# An antibody Fv against a Rib/alpha-like domain

The target is a Rib/alpha-like domain-containing protein from the Terrabacteria group.

Target sequence: MKAGESVSVAAPKDADGNALPEGSKFAPGEGVPEWATVNADGSISAKPGADVEPGEYKVPVVVTYPDGSTDAVEVPVKVT

Starting Fv, with the heavy and light chains each numbered sequentially: VH: EVQLVESGGGLVQPGGSLRLSCAASGFTLSIYYMTWVRQAPGKGLEWVSVIYNSGSTHYADSVKGRFTISRHNSKNTLFLQMNSLRAEDTAVYYCARRAFMGGFGVWGQGTTVTVSS VL: DIQMTQSPSSLSASVGDRVTITCRASQSIGTRLNWYQQKPGKAPKLLIFAAKRLQTGAPSRFSGSGSGTDFTLTISSLQPEDFATYYCQQDGRLPPWTFGQGTKLEIK

Modelled complex:
Amino acid sequence: MKAGESVSVAAPKDADGNALPEGSKFAPGEGVPEWATVNADGSISAKPGADVEPGEYKVPVVVTYPDGSTDAVEVPVKVT
Amino acid sequence: EVQLVESGGGLVQPGGSLRLSCAASGFTLSIYYMTWVRQAPGKGLEWVSVIYNSGSTHYADSVKGRFTISRHNSKNTLFLQMNSLRAEDTAVYYCARRAFMGGFGVWGQGTTVTVSS
Amino acid sequence: DIQMTQSPSSLSASVGDRVTITCRASQSIGTRLNWYQQKPGKAPKLLIFAAKRLQTGAPSRFSGSGSGTDFTLTISSLQPEDFATYYCQQDGRLPPWTFGQGTKLEIK
């Protein structure tokens, strides 16, 4: 995605590319960039300003599965 | 708090049968892929079987047709029915939970199966 | 089936050494490569998943690298508790999910 643009990045999937279990919940992890928001459905709204350097950024997300167990994941967001 | 505990191992003659159990606590077994992995004395790890959250099952060629993986969801328990046992089935048997993001992140302590005349 | 070959089969090292263990897949597995530590009489413990992701609770001196067919586990500064057997394993989309033969790391 380009700096200065607003874009939505899809929610995290499992290691096989399948949807996570129904009822999974998503929250921001530690260190989410100021220009990114982790949405309740797990998607990421990103609006990097023009001053954000090009590169790959990792947005931390905590997934809570239907049984209350959790995983920490990092969602890549590329700024060009 | 997340725990797996295997039981049901023992000494059995070739051609015999044995049923292993794996009691899960601290998580819901049926939402994960659950696996059995074995280790023969002095040897490496060998994947044996998986039951997917869908209930679909897969087996290593070395056990296909002889072993059956199953679960009882309300008891949060995984099983391995082992039939037509052979000396090469002698091993410590572990149950393990596969993480959604990959890797077998939770293991039981193992239960020992010895197949000997 | 995808065969996993580890190198070396055994290794002697001293506390404080940098240790490298390699794993080769018989065909490309992308990044679906895991590393486990096992001590005698104990169950394996997941250290690294997805080739380079550190498992929660694993020491930061462990790191993984590689993609495709060639993978490496590195211990940056060996500690006394790191003497164990290490296994790589692929867990690609379809089983069988095969392990390497193991690498025994011994005190020198």

Every structure and outcome here comes from computational prediction, and none has been measured in an experiment.

## The heavy-chain loops CDR-H1 and CDR-H3

Heavy I31R, in CDR-H1, is predicted to be very harmful. In the parent sequence, meaning the best design so far, the isoleucine rests against target D67. An arginine might seem a natural partner for that aspartate, but the variant cannot be placed on the target with confidence. One possible reading is that the site suits a compact, nonpolar side chain better than a long, charged one. The isoleucine stays.

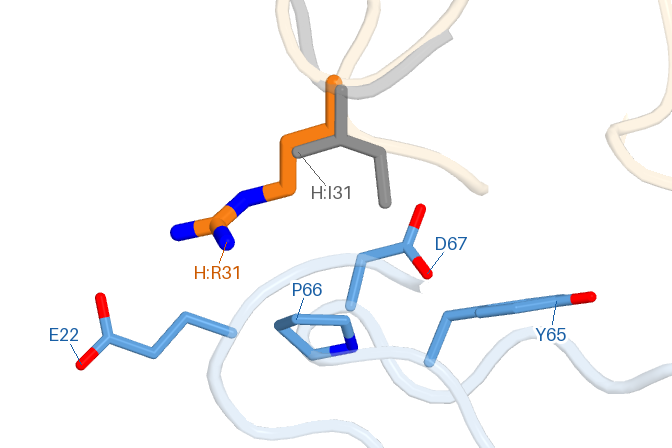
Heavy I31R overlaid on the parent's pose, with the old side chain in gray, the new one in orange, and target E22, Y65, P66 and D67 in blue. These views use one predicted model apiece and draw its polar contacts as dashes; the text goes by what most predictions agree on, which may be fewer bonds.

Heavy F27Y, in the same loop, is predicted to be harmless, with no real gain. The phenylalanine only grazes target D67, and the tyrosine does the same. Its added hydroxyl finds no steady partner on the target, which probably explains why the two rings behave alike. The parent sequence keeps heavy F27.

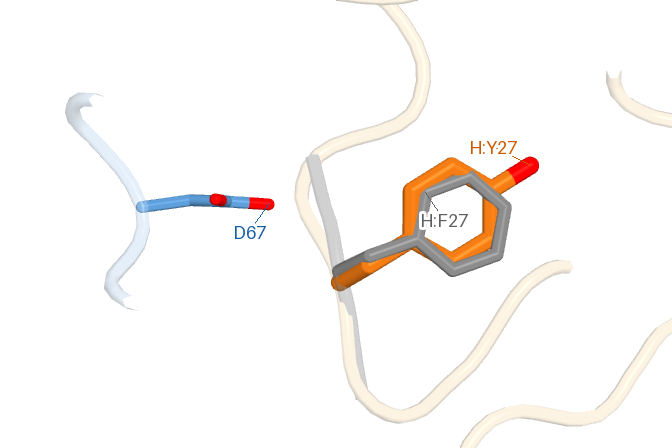
Heavy F27Y beside target D67.

With heavy F100D, in CDR-H3, the Fv is expected to be a much weaker binder. The phenylalanine lies against target L20, P21 and Y65, while its backbone forms a hydrogen bond with the backbone of target A15. With aspartate, no reliable complex emerges. A short carboxylate is costly to remove from water and cannot cover a nonpolar patch as a ring does, so it is likely a poor chemical match here. The substitution is dropped.

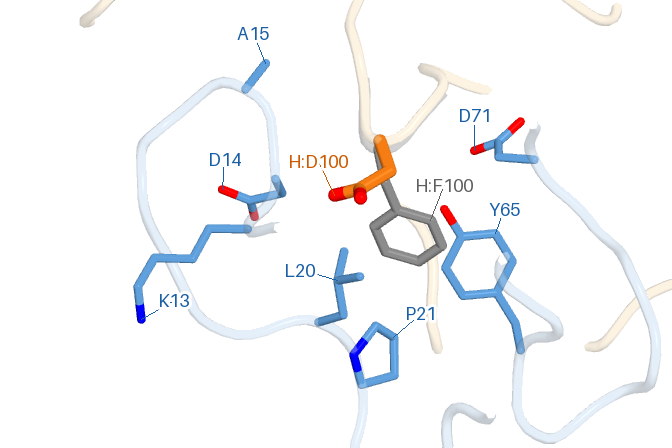
Heavy F100D overlaid on the parent's pose, near target A15, L20, P21 and Y65.

Heavy Y32S, in CDR-H1, is predicted to be harmful. The tyrosine makes a hydrogen bond to target S69, whereas the serine has no lasting contact with the target. Both carry a hydroxyl, but serine presumably lacks the reach. Elsewhere, heavy Y33 gains a hydrogen bond to target D14, and light R32 stops packing against target A15, so the change extends beyond the substituted site. The tyrosine is retained.

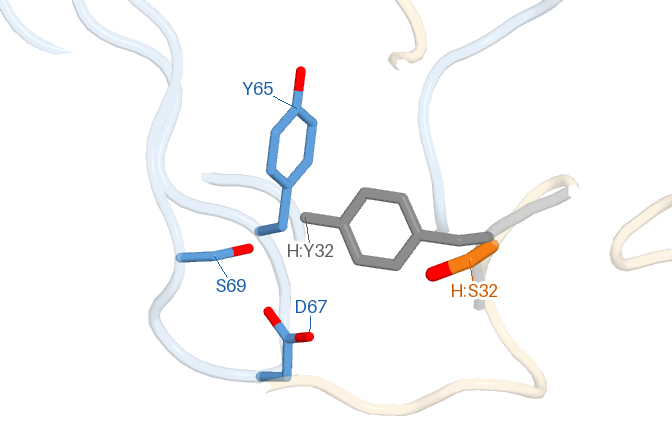
Heavy Y32S with target Y65, D67 and S69.

## CDR-L1 and CDR-H3 around target A15 and D16

Light R32H, in CDR-L1, is expected to leave binding about unchanged. The arginine packs against target A15, donates a hydrogen bond to its backbone and forms a salt bridge with target D16. Histidine preserves only the packing. This suggests that the arginine's polar contacts bring little net benefit, as can happen when water competes for the same groups. With nothing gained, the parent sequence stands.

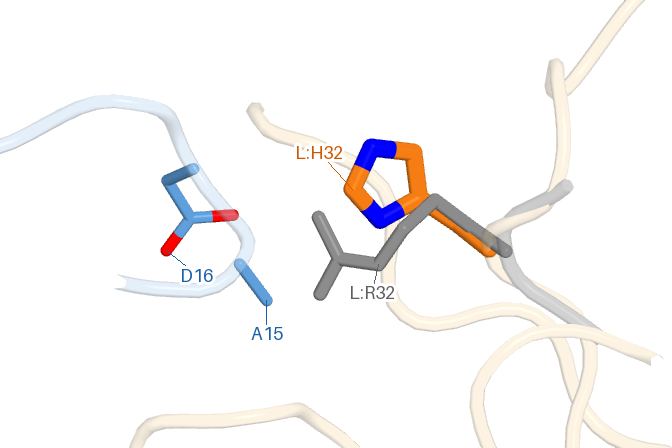
Light R32H with target A15 and D16.

The heavy F100I variant is expected to be a weaker binder. Isoleucine keeps the backbone hydrogen bond with target A15 and still meets target P21 and Y65, but it touches target D14 in place of L20. Heavy I31 also picks up packing against target P66. Being hydrophobic is apparently not enough at heavy position 100, where a broad, flat ring may fit the surface better than a branched chain. The phenylalanine stays.

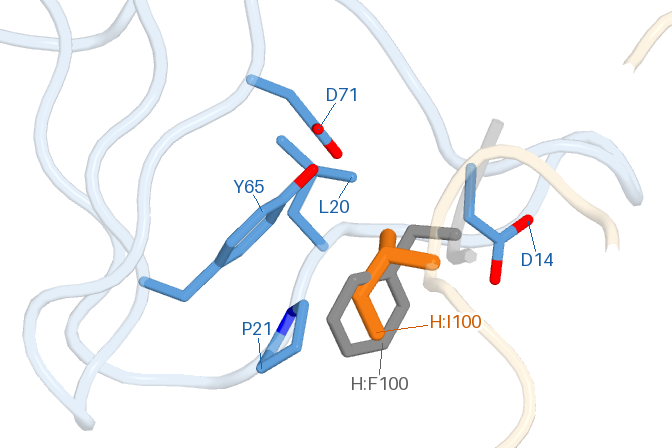
Heavy F100I among target D14, L20, P21, Y65 and D71.

Heavy R98H, in CDR-H3, is predicted to be severely harmful. The arginine forms a salt bridge with target D16, while histidine, shorter and mostly uncharged at neutral pH, holds no steady contact. Losing the bridge is the likely cause, and the variant is set aside. Compare light R32H, which gives up a bridge to the same aspartate at no evident cost: similar contacts can differ greatly in importance.

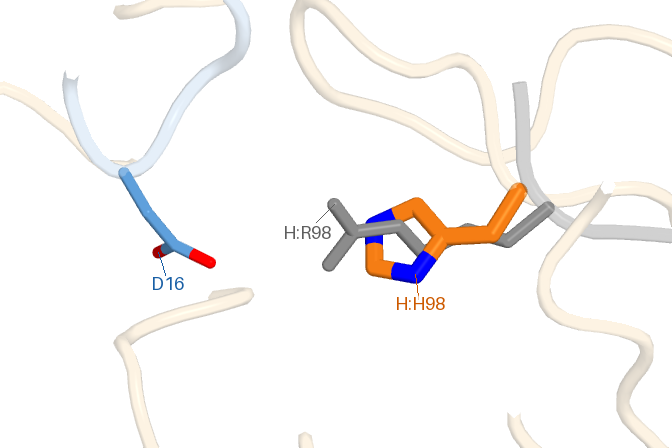
Heavy R98H beside target D16.

## CDR-L2 and CDR-H1 along target residues 67 to 72

Light R53K, in CDR-L2, is predicted to be helpful. The arginine donates a hydrogen bond to the backbone of target A72, and the lysine makes no persistent contact with the target at all. The positive charge is conserved and a hydrogen bond disappears, so the contacts do not explain the improvement. This variant becomes the parent sequence, and light K53 is carried forward.

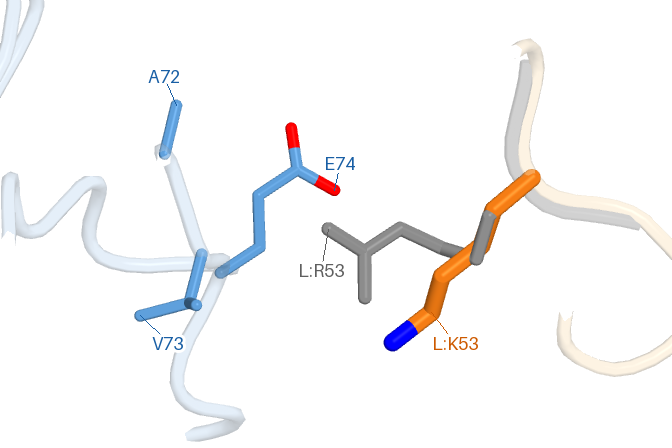
Light R53K with target A72, V73 and E74.

On this new parent, heavy Y32V is expected to give a far weaker binder. Valine has no hydroxyl to replace the tyrosine's hydrogen bond to target S69, and the variant has no trustworthy pose from which to read new contacts. Taken with the serine result, this suggests that the site needs tyrosine's length, ring or polar tip, though the two variants do not separate these features. Heavy Y32 remains.

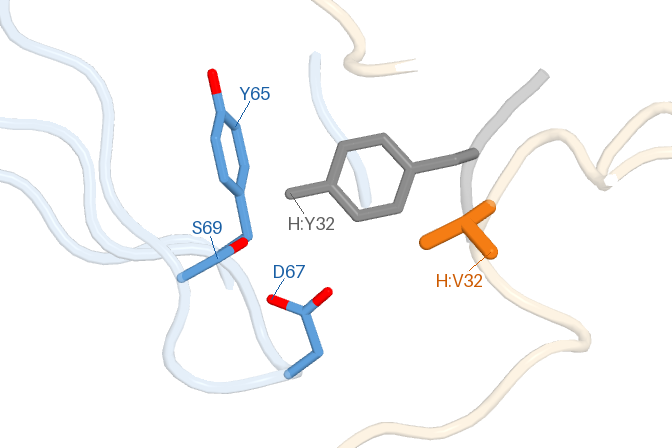
Heavy Y32V with target Y65, D67 and S69.

With heavy F27R, the Fv is expected to be a stronger binder. Where phenylalanine only brushes target D67, arginine forms a hydrogen bond to that residue's backbone and packs against target D67 and S69. Neighboring contacts shift too. Heavy I31 now reaches target P21, and heavy Y32 gains packing and a hydrogen bond with target D67, while heavy T28 loses its own packing and backbone hydrogen bond there. A long, flexible, positively charged donor plausibly suits this acidic loop better than either aromatic ring, although no salt bridge is seen. Heavy R27 joins light K53 in the parent sequence.

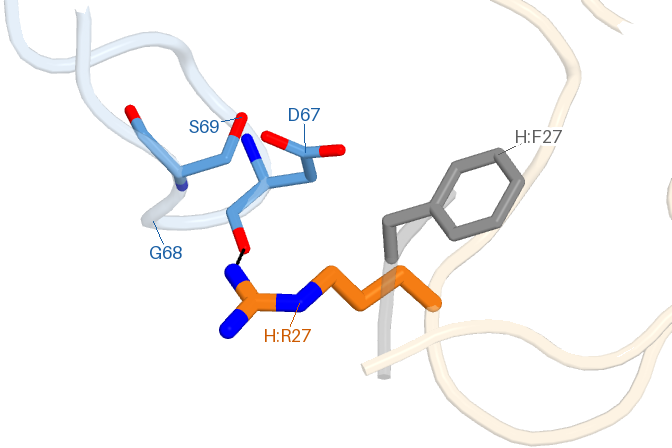
Heavy F27R with target D67, G68 and S69.

## Light positions 31 and 32 in CDR-L1

Light T31S is predicted to be harmless but of no benefit. Neither threonine nor serine keeps a contact with the target. Removing a methyl group at such a position, while retaining the hydroxyl, probably leaves the interface much as it is. The substitution is not adopted.

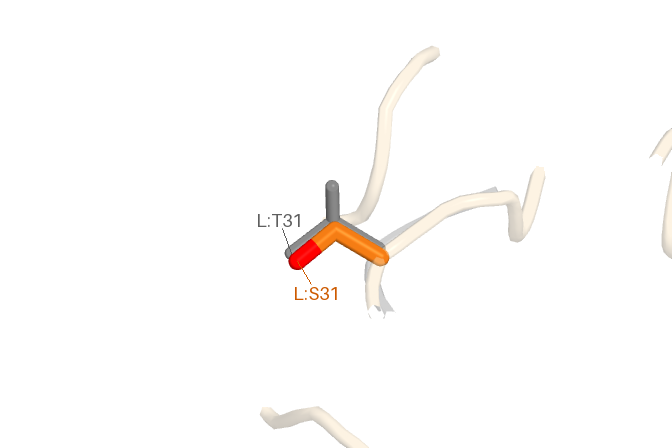
Light T31S, with no target residue close enough to be drawn.

For light R32P, the prediction is again little change in binding. Proline gives up the arginine's packing and hydrogen bond with target A15 and its salt bridge with target D16, and forms nothing steady in return. Even the packing that histidine preserves therefore seems dispensable. The variant offers no advantage, so the arginine stays.

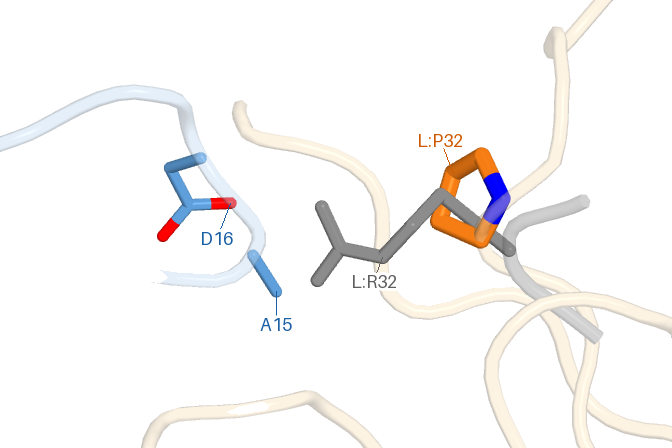
Light R32P with target A15 and D16.

Light R32N is predicted to be harmful. Asparagine only skims target A15 and lacks the arginine's polar contacts, and on the other chain heavy I31 loses its packing against target P21. The missing arginine contacts cannot be the whole explanation, because proline loses them without penalty. An indirect effect on how the Fv sits is possible, but the cause is uncertain. The parent sequence is unchanged.

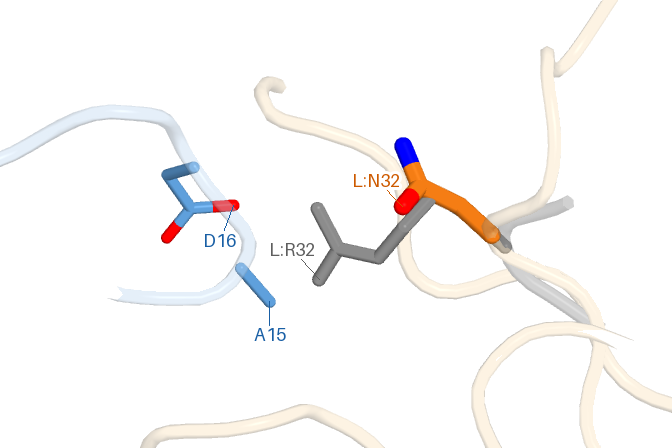
Light R32N with target A15 and D16.

## The heavy chain against the target's loops

The heavy I31K variant is expected to be a much weaker binder. In the current parent, the isoleucine nestles against target P21, P66 and D67, whereas lysine retains only P66. Heavy Y32 also loses its packing against target D67 and its hydrogen bond to target S69. New hydrogen bonds from heavy Y33 to target D16 and N18 do not appear to compensate. As with arginine here, a long, charged side chain seems ill suited to a site lined by prolines. The isoleucine is kept.

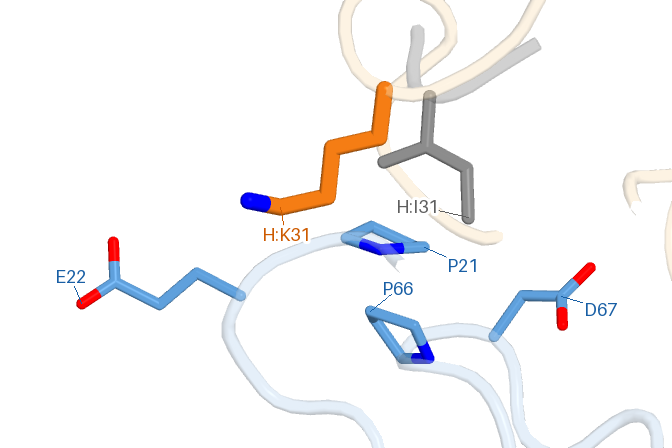
Heavy I31K among target P21, E22, P66 and D67.

Heavy F100R is predicted to be harmful. Like the parent's phenylalanine, arginine packs against target P21 and Y65 and keeps the backbone hydrogen bond with target A15. It adds packing and a salt bridge with target D14, plus a hydrogen bond to the backbone of target A19. Elsewhere, heavy I31 gains contact with target Y65 and heavy Y33 forms hydrogen bonds to target D14 and N18, while heavy M101 loses its packing against target L20. More contacts need not mean a better design: the new polar interactions may fail to repay the cost of shedding water and disturbing the nonpolar fit. Heavy F100 stays.

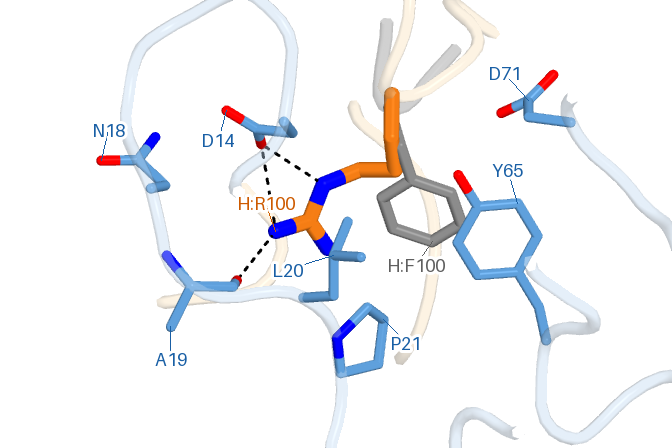
Heavy F100R near target D14, A19, L20, P21 and Y65.

With heavy R98S, a far weaker binder is expected. Serine has neither the charge nor the length to reproduce the salt bridge with target D16, and the complex can no longer be modelled with confidence. Histidine fares very poorly here too, which supports the inference that this arginine anchors the interface. It remains in the parent sequence.

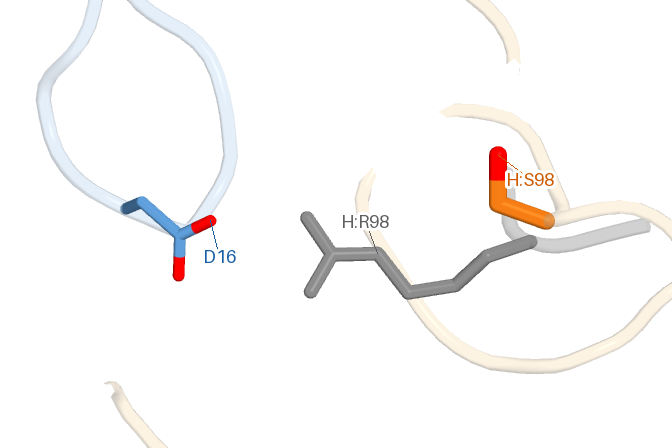
Heavy R98S overlaid on the parent's pose, beside target D16.

Heavy R27K is predicted to be harmless, leaving the design about level with its parent. Lysine keeps the hydrogen bond to the backbone of target D67 and the packing against that residue, but loses the contact with target S69. The shared grip on target D67 is thus likely to be what matters at this position. Since lysine brings no improvement, the arginine is retained.

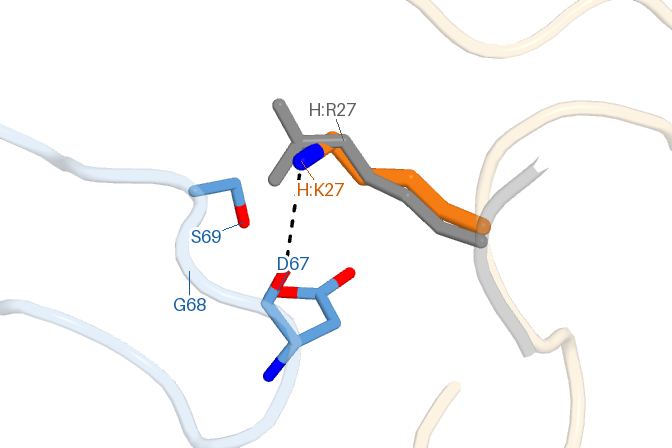
Heavy R27K with target D67, G68 and S69.

## The interface as a whole

The best design is heavy F27R + light R53K. It is expected to be a much stronger binder than the starting Fv, and its interface is predicted with moderate confidence.

Final sequence: VH: EVQLVESGGGLVQPGGSLRLSCAASGRTLSIYYMTWVRQAPGKGLEWVSVIYNSGSTHYADSVKGRFTISRHNSKNTLFLQMNSLRAEDTAVYYCARRAFMGGFGVWGQGTTVTVSS VL: DIQMTQSPSSLSASVGDRVTITCRASQSIGTRLNWYQQKPGKAPKLLIFAAKKLQTGAPSRFSGSGSGTDFTLTISSLQPEDFATYYCQQDGRLPPWTFGQGTKLEIK

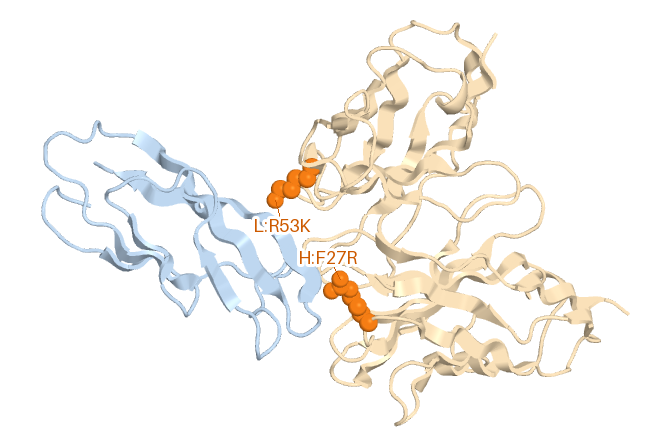
The final complex, with the target in pale blue, the Fv in pale orange, and the side chains from heavy F27R + light R53K as orange spheres.

The predictions favor an interface carried mainly by the heavy chain. In CDR-H3, they favor arginine at heavy 98 to pair with target D16, and phenylalanine at heavy 100 to cover target P21 and Y65 while its backbone bonds to target A15. Heavy M101 packs against target L20, D71 and V73, but no variant tests its importance.

In CDR-H1, the predictions favor a long, positively charged donor at heavy 27, either arginine or lysine, to reach the backbone of target D67. Heavy 31 does best with the nonpolar isoleucine against target P21, P66 and D67, and heavy 32 with tyrosine, which forms hydrogen bonds to target D67 and S69. The light chain's direct contacts seem to matter less. Lysine is preferred to arginine at light 53 despite making no steady contact, and light 32 accepts arginine, histidine or proline.

The changes to avoid, by these predictions, are a positive charge at heavy 31, a small side chain at heavy 32, loss of the salt bridge at heavy 98, a charged or branched aliphatic replacement for the ring at heavy 100, and asparagine at light 32. Although the target site is rich in aspartates, added positive charge is favored at heavy 27 and disfavored where it replaces nonpolar packing against the target's prolines.